# Editing a nanobody against endoribonuclease YoeB

The target was endoribonuclease YoeB from Lactobacillales. All structures and binding outcomes here were computed predictions, not laboratory measurements.

Target sequence: MSDEWVVRVHKEVKKKHIPLLEKVNLLTDYDEVIEILKRNPFTRVRNFEKLNPKHKEIFSMRINSKHRVVYTVDKKSKIVKVWAAWSHYENNVPR

Starting nanobody: EVQLVESGGGLVKPGGSLRLSCAASGRTISTLTMAWFRQAPGKEREFVSAIRISGRIYYADSVKGRFTISRDNAKNSLYLQMNSLRAEDTAVYYCAAGRIVYDADDPDEYDYWGQGTLVTVSS

In silico complex, binder last:
């Protein structure tokens, strides 16, 4: 706990994306991504990617072949912000 | 729906040991983060230990080195081995489970709770 990253989740992920993931039985995969983010958000697993535009420091990890967790990282505060977790609802991601 | 039933509580002398069990039904615990919380009279509920779906384990500092959390997916059960018990460990112990848990020590993140089992550590 003391050496972990803090994961904060955008309200739209909680309200819209999580219920959708639950309906398709992907909550376990989502929780595994969250655990990875808490340990090290730069781990090269689950098709880790740095997204375009590269200067925005936006990253993703796959939940499955269709859906991904899209997040940003603040290294100074050790905070990860999750912006999206459902492929059709990535509009809240910073651009 | 998930039901959790704790057992194994009782009266034990300081320095003694006790093993708590939590039987889960309705869903396999392999898809849940499982935890123990405790509440002493007049105090707020306190985090004790958690085991994530991956098997990563967390302990409160007050119990680290004395308590061991474990699970048996085949029996769909969670356990807490409590050694070197102290008077301050006296509490009702609760089993909890969460589908998505961001902070393992935050009780608001757990969806399912047992009724509790009383542990009394007394001379």
């Amino acid at each position: 706990m003391s050496d972990e990253w803090v994961v904060r989740v955008h309200k739209e992920v909680k309200k819209k994306h999580i219920p959708l993931l639950e309906k398709v039985n992907l909550l376990t995969d989502y929780d595994e991504v969250i655990e990875i983010l808490k340990r090290n958000p730069f781990t090269r697993v689950r098709n880790f990617e740095k997204l375009n535009p590269k200067h925005k420091e936006i990253f993703s990890m796959r939940i499955n072949s269709k859906h991904r967790v899209v997040y940003t990282v603040d290294k100074k505060s050790k905070i990860v912000k999750v912006w999206a977790a459902w492929s059709h609802y990535e509009n809240n991601v910073p651009r | 729906e998930v039901q959790l039933v704790e057992s194994g509580g009782g009266l034990v002398k300081p320095g003694g040991s006790l093993r708590l069990s939590c039987a889960a039904s309705g869903r396999t615990i392999s898809t849940l983060t499982m935890a123990w919380f405790r509440q002493a009279p007049g105090k707020e509920r306190e985090f004790v230990s958690a085991i994530r779906i991956s098997g990563r384990i967390y302990y409160a500092d007050s119990v680290k080195g004395r308590f061991t959390i474990s699970r048996d997916n085949a029996k769909n059960s969670l356990y807490l081995q409590m050694n070197s018990l102290r008077a301050e460990d006296t509490a009702v112990y609760y089993c909890a489970a969460g589908r998505i848990v961001y902070d393992a020590d935050d009780p608001d993140e757990y969806d399912y709770w047992g009724q509790g089992t009383l542990v009394t550590v007394s001379s």

Numbering runs sequentially along each chain, with no antibody scheme applied.

The starting design sat mainly on a helical face of the target, using its CDR2 and CDR3 loops. In CDR2, R52 formed salt bridges with target D31 and E35, I53 lay against target T28 and D31, and R56 and Y58 reached target E4. In CDR3, I100 and Y102 covered a largely hydrophobic patch around target Y30, while R99 and D103 paired with target E22 and K38, respectively. This design was the first running best.

1. R to N at position 56 and D to M at position 105 gave a much poorer predicted binder. Binder R56 had formed a salt bridge with target E4 and rested against E35 and R39, while binder D105 had touched target M1. The variant could not be placed reliably. Short, neutral asparagine may have suited the acidic surroundings less well, but neither edit was tested alone.

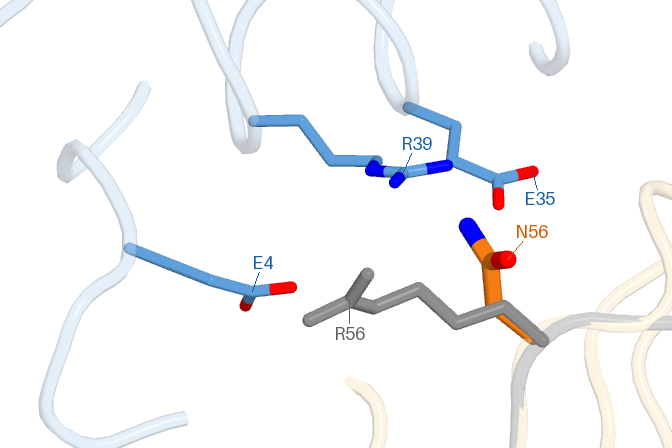
R to N at position 56, overlaid on the earlier pose near target E4, E35 and R39, with the old side chain gray, the new one orange and target residues blue. Only one of the repeated predictions is pictured each time, with dashes for its possible hydrogen bonds; the discussion ignores those that don't recur across predictions.

2. With I to L at position 53 and D to R at position 103, predicted binding was weaker. Leucine kept isoleucine's contacts with target T28 and D31 and added L27. Binder D103 had paired with target K38, which arginine only grazed. Bringing two positive charges together was a plausible cause of the decline.

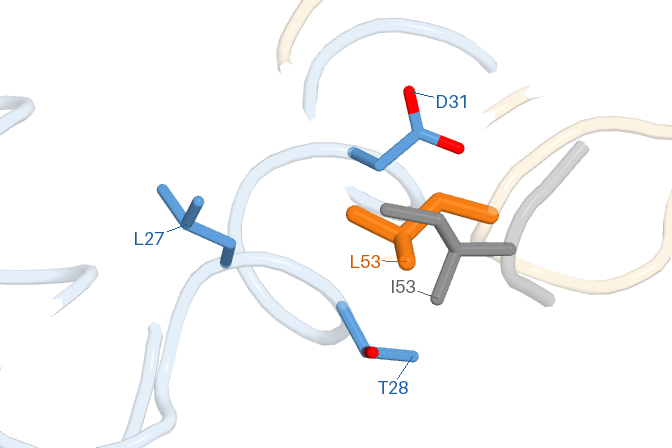
I to L at position 53, shown in the new pose beside target L27, T28 and D31.

3. T to P at position 28 and G to A at position 98 left predicted binding about the same. Neither position, in CDR1 and CDR3 respectively, held a steady target contact before or after. Elsewhere, binder R27 gained a salt bridge with target E22, and binder Y58 lost its hydrogen bond to target E4. The edits were not kept.

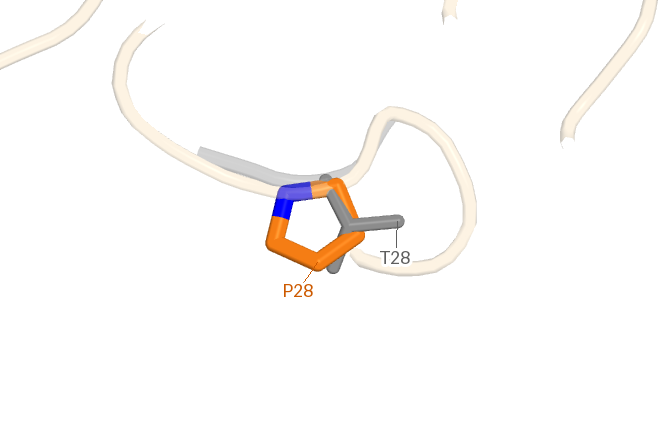
T to P at position 28, with no target residue close enough to draw.

4. T to P at position 28 with I to L at position 53 made a better predicted binder, which became the running best. Leucine again extended the packing to target L27, and neighboring binder S54 gained hydrogen bonds to target D31. Proline made no steady contact, though it may have stiffened CDR1. Each edit had appeared earlier with a different partner and without a gain, so the credit belonged to the pair.

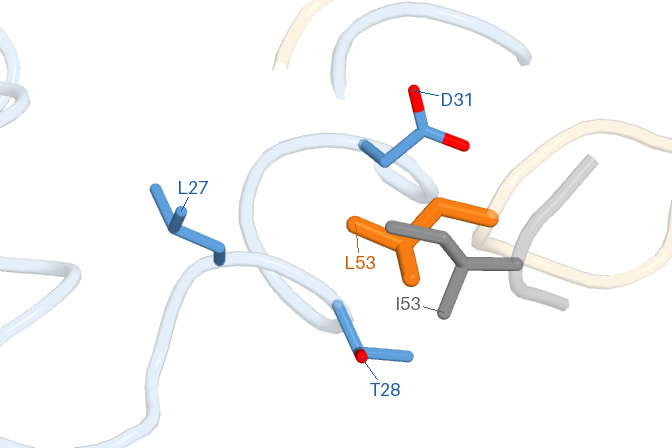
I to L at position 53, with the old binder overlaid on the new pose near target L27, T28 and D31.

5. Predicted binding was far weaker after L to H at position 53, R to K at position 56 and Y to R at position 58. These CDR2 residues had supplied, in order, packing around target L27, a salt bridge to target E35 and a hydrogen bond to target E4. No dependable arrangement emerged, so the loss could not be traced to any one contact.

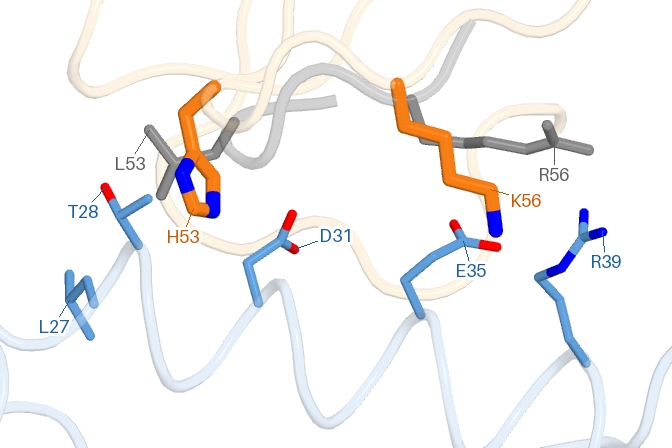
L to H at position 53 and R to K at position 56, overlaid on the earlier pose near target L27, D31 and E35.

6. R to L at position 27, R to K at position 56 and I to L at position 100 produced a much poorer predicted binder. Its placement was uncertain. Leucine could not replace the salt bridge from binder R27 to target E22, and lysine offered fewer hydrogen-bonding options than arginine near target E35. The packing of binder I100 against target I18, L27 and Y30 may also have changed.

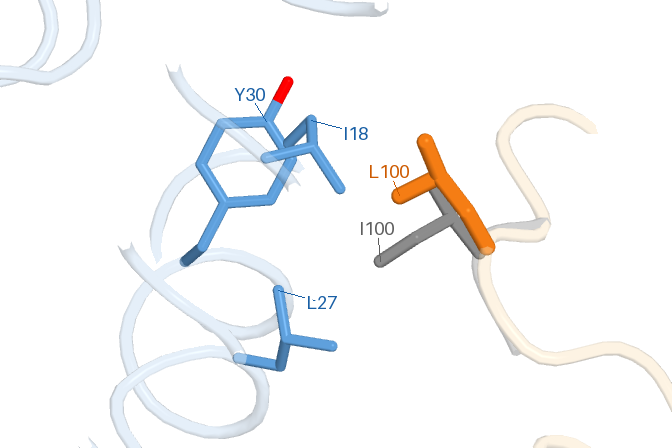
I to L at position 100, overlaid on the earlier pose near target I18, L27 and Y30.

7. R to S at position 52 strengthened predicted binding and was carried forward. Serine replaced the salt bridge to target D31 with a hydrogen bond and lay against E35. Binder Y58 gained contacts with target E35 and K38, and binder I100 reached target D31, suggesting that the smaller residue let the surfaces settle together. Binder D103 lost its salt bridge to target K38, which therefore seemed dispensable.

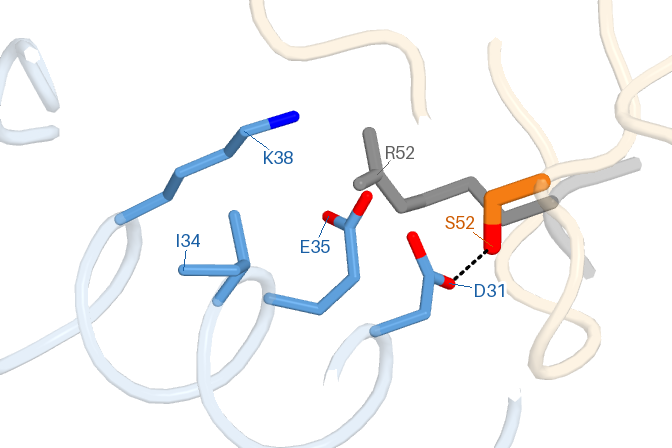
R to S at position 52, among target D31, I34, E35 and K38.

8. S to K at position 54 and R to S at position 56 made predicted binding much weaker. Binder S54 had hydrogen-bonded to target D31, and binder R56 had formed salt bridges with target E4 and E35. The variant found no convincing fit. Although the loop kept its net charge, the position of that charge, or the room available for it, apparently mattered.

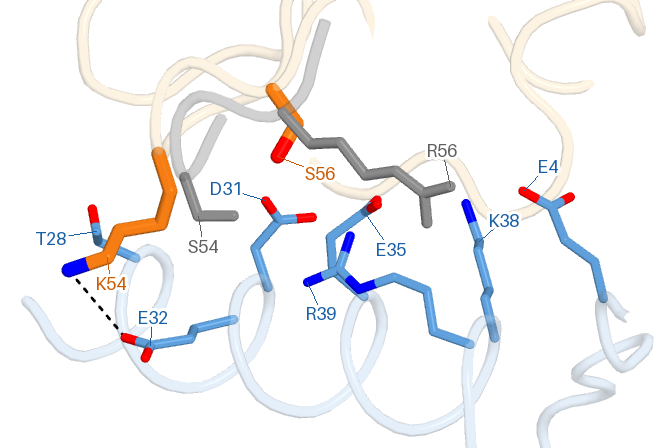
S to K at position 54 and R to S at position 56, near target E4, D31, E32 and E35.

9. L to F at position 32, S to R at position 52 and L to I at position 53 yielded a far poorer predicted binder, with no reliable placement. Two edits undid earlier changes beside target D31, while binder L32 had made no steady contact. Since the starting design had accommodated both restored residues, the phenylalanine may have disturbed CDR1, though it was not tested separately.

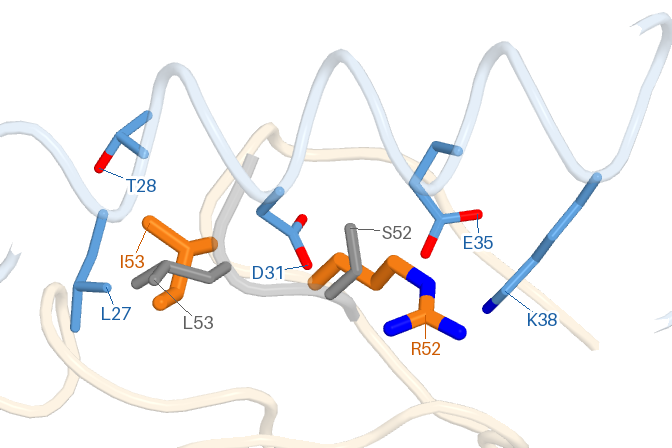
L to I at position 53 and S to R at position 52, overlaid on the earlier pose near target L27, D31 and E35.

10. After L to Q at position 53, Y to Q at position 58 and I to F at position 100, predicted binding was much weaker. Binder L53 and I100 had both leaned on target L27 and D31, and binder Y58 had hydrogen-bonded to target E35 and K38. Lost hydrophobic packing or crowding by phenylalanine were possible causes, but the modelled complex was too uncertain to tell.

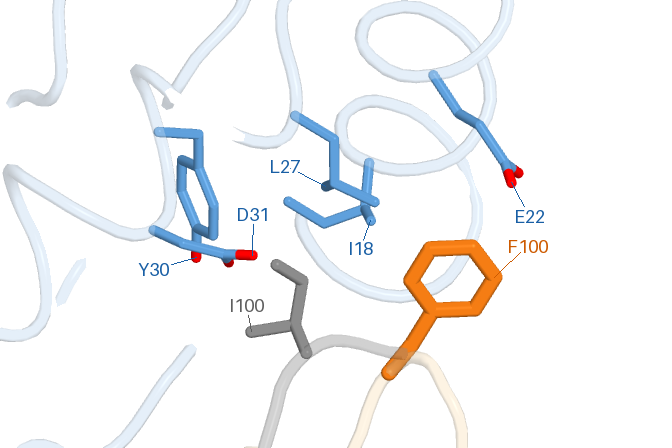
I to F at position 100, near target I18, L27, Y30 and D31.

11. T to S at position 33, G to A at position 98 and A to V at position 104 gave a better predicted binder, and all three entered the running best. None of these positions had held a steady contact. Afterward, binder S33 just brushed target D31, binder V104 grazed target K38, and binder A98 still had no steady partner. Such faint contacts did not explain the gain, which may have come from loop shape.

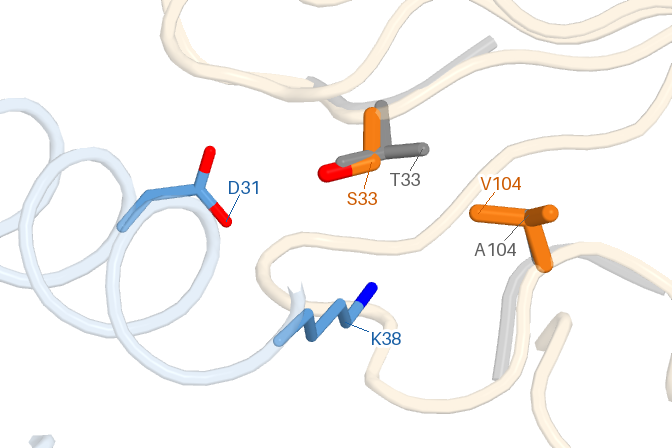
A to V at position 104 and T to S at position 33, with target D31 and K38.

12. I to L at position 100 left predicted binding essentially unchanged, and isoleucine stayed. Leucine retained the contacts with target Y30 and D31 while trading L27 for I18. This patch seemed to accept either aliphatic shape, which pointed toward the other two edits as the trouble in trial 6.

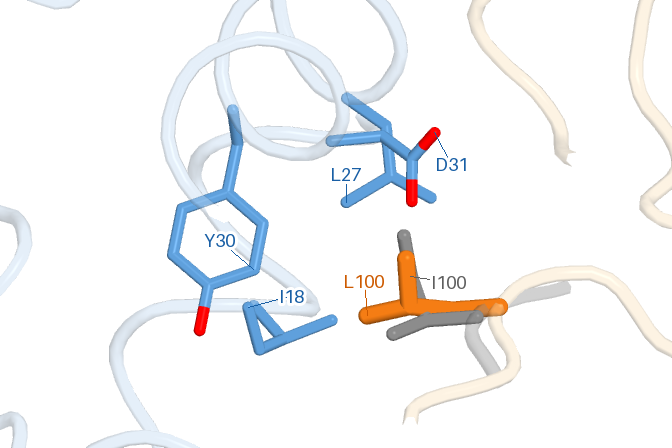
I to L at position 100, among target I18, L27, Y30 and D31.

13. S to Y at position 54, I to V at position 100 and Y to L at position 102 led to far weaker predicted binding. Binder Y102 had nestled against target V9, Y30 and I34, with a hydrogen bond to Y30. The nanobody now shifted to another surface, where its Y54 met target K56 and R95, and its V100 and L102 met target W83. Together, the edits probably spoiled the fit at the original site.

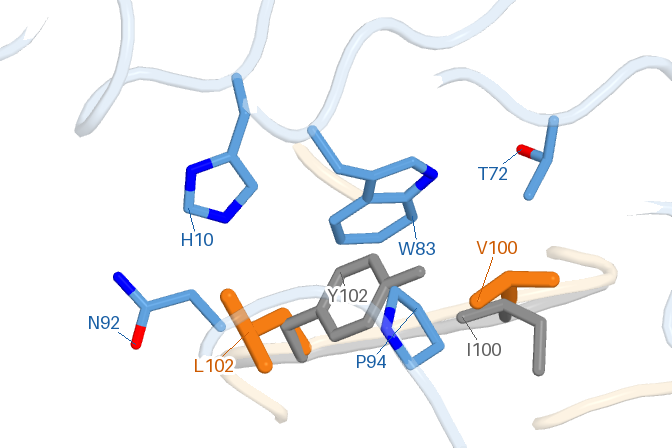
Y to L at position 102 and I to V at position 100, shown in the new pose near target H10 and W83.

14. L to F at position 53 was enough to make a much poorer predicted binder. Leucine had fitted against target L27, T28 and D31, with a backbone hydrogen bond to D31. The variant had no trustworthy placement, suggesting that a larger, rigid ring did not fit this close to the helix.

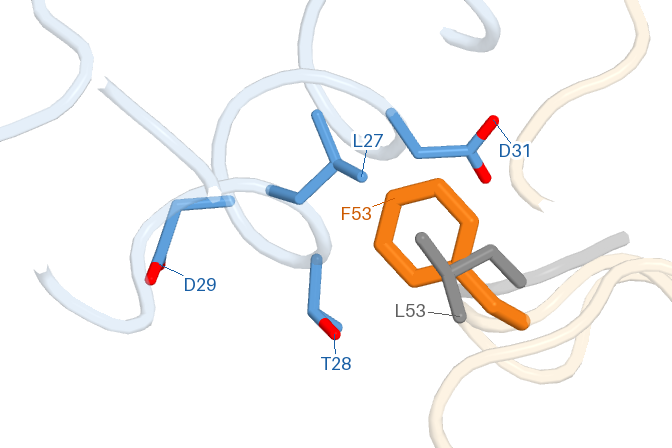
L to F at position 53, overlaid on the earlier pose near target L27, T28, D29 and D31.

15. S to Y at both positions 30 and 54 sharply weakened predicted binding. Binder S30 had only skimmed target T28, whereas binder S54 had sat against target D31 and E32. The new contacts could not be established. Crowding at position 54 would fit trials 8 and 13 as well, although that position was never edited alone.

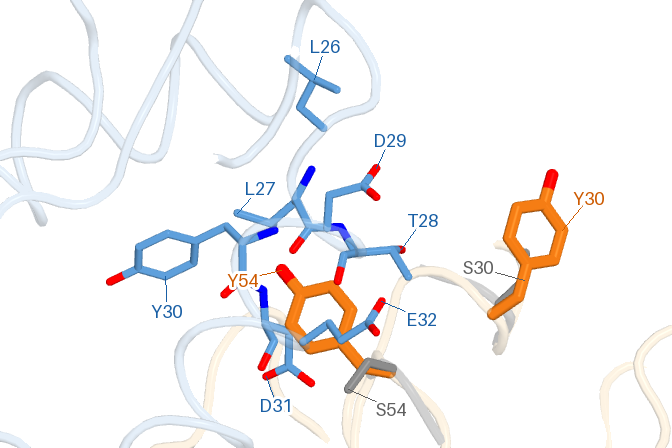
S to Y at positions 30 and 54, overlaid on the earlier pose near target T28, D31 and E32.

16. With L to A at position 53, predicted binding was far weaker. The variant did not dock convincingly, and alanine's methyl group was presumably too short to replace leucine's packing against target L27 and T28. Read alongside trial 14, this suggested a narrow size preference.

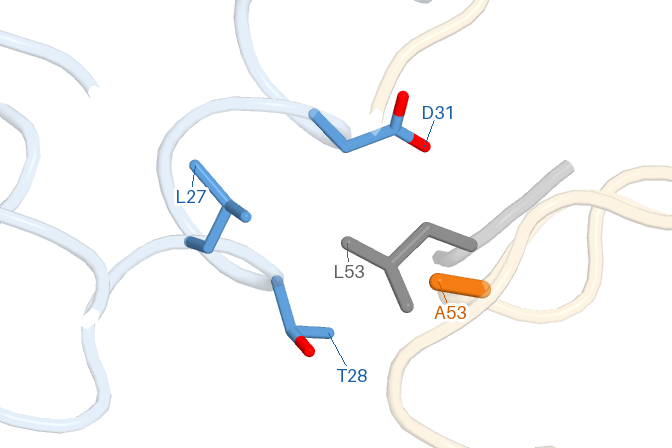
L to A at position 53, overlaid on the earlier pose near target L27, T28 and D31.

17. S to H at position 52 resulted in a much poorer predicted binder, whose position on the target was unclear. Serine had hydrogen-bonded to target D31 and touched E35. Size alone was an incomplete explanation, because arginine had been tolerated earlier. A flexible chain may have bent into a space that histidine's rigid ring could not use.

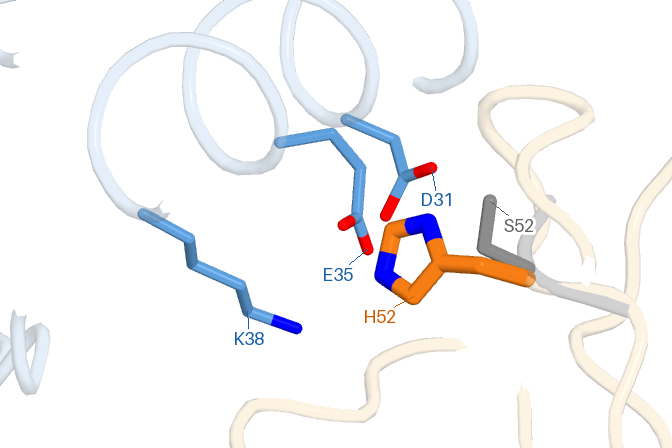
S to H at position 52, overlaid on the earlier pose near target D31, E35 and K38.

18. Y to H at position 58 and Y to R at position 59 made little difference to predicted binding, so the running best stood. Histidine kept the hydrogen bond to target E35 but lost the one to K38, perhaps offset by a new backbone hydrogen bond between binder V101 and target K38. Position 59 made only glancing contact with target M1 in either form.

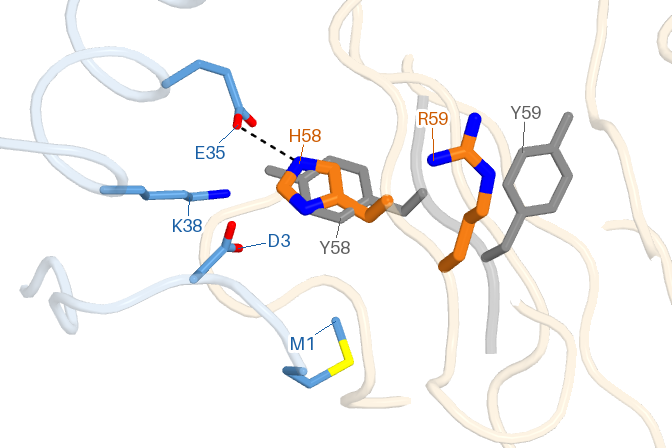
Y to H at position 58 and Y to R at position 59, near target M1, D3, E35 and K38.

The overall best was the design from trial 11, a far better predicted binder than the start, with a confidently modelled interface. It carried T to P at position 28, T to S at position 33, R to S at position 52, I to L at position 53, G to A at position 98 and A to V at position 104.

Final sequence: EVQLVESGGGLVKPGGSLRLSCAASGRPISTLSMAWFRQAPGKEREFVSAISLSGRIYYADSVKGRFTISRDNAKNSLYLQMNSLRAEDTAVYYCAAARIVYDVDDPDEYDYWGQGTLVTVSS

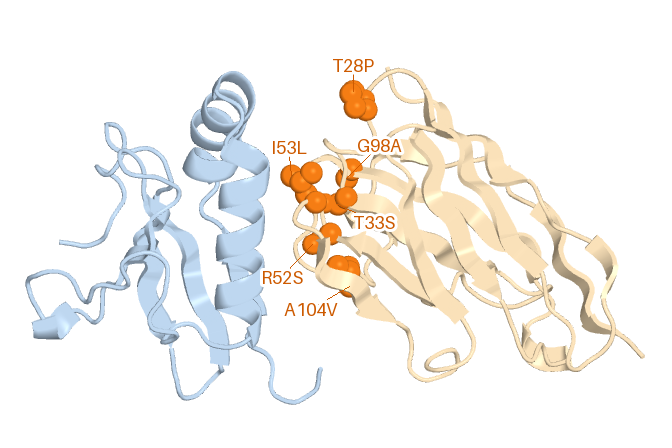
The whole final complex, with the target pale blue, the binder pale orange and side chains that differ from the start as orange spheres.

The predictions favored a CDR2 fitted closely around target D31, with small hydrogen-bonding serines at positions 52 and 54 and a medium-sized hydrophobic leucine at 53. In CDR3, they favored isoleucine or leucine at 100 and retained tyrosine at 102, both against target Y30. Around this core, binder R27 and R99 paired with target E22, binder R56 paired with target E4 and E35, and tyrosine or histidine at 58 hydrogen-bonded to target E35. Single edits supported the preferences at 52, 53 and 100, while the rest depended on contacts and combined edits. The clearest things to avoid were histidine at 52 and phenylalanine or alanine at 53. With less certainty, the predictions also disfavored enlarging the side chain at 54 or replacing the arginine at 56.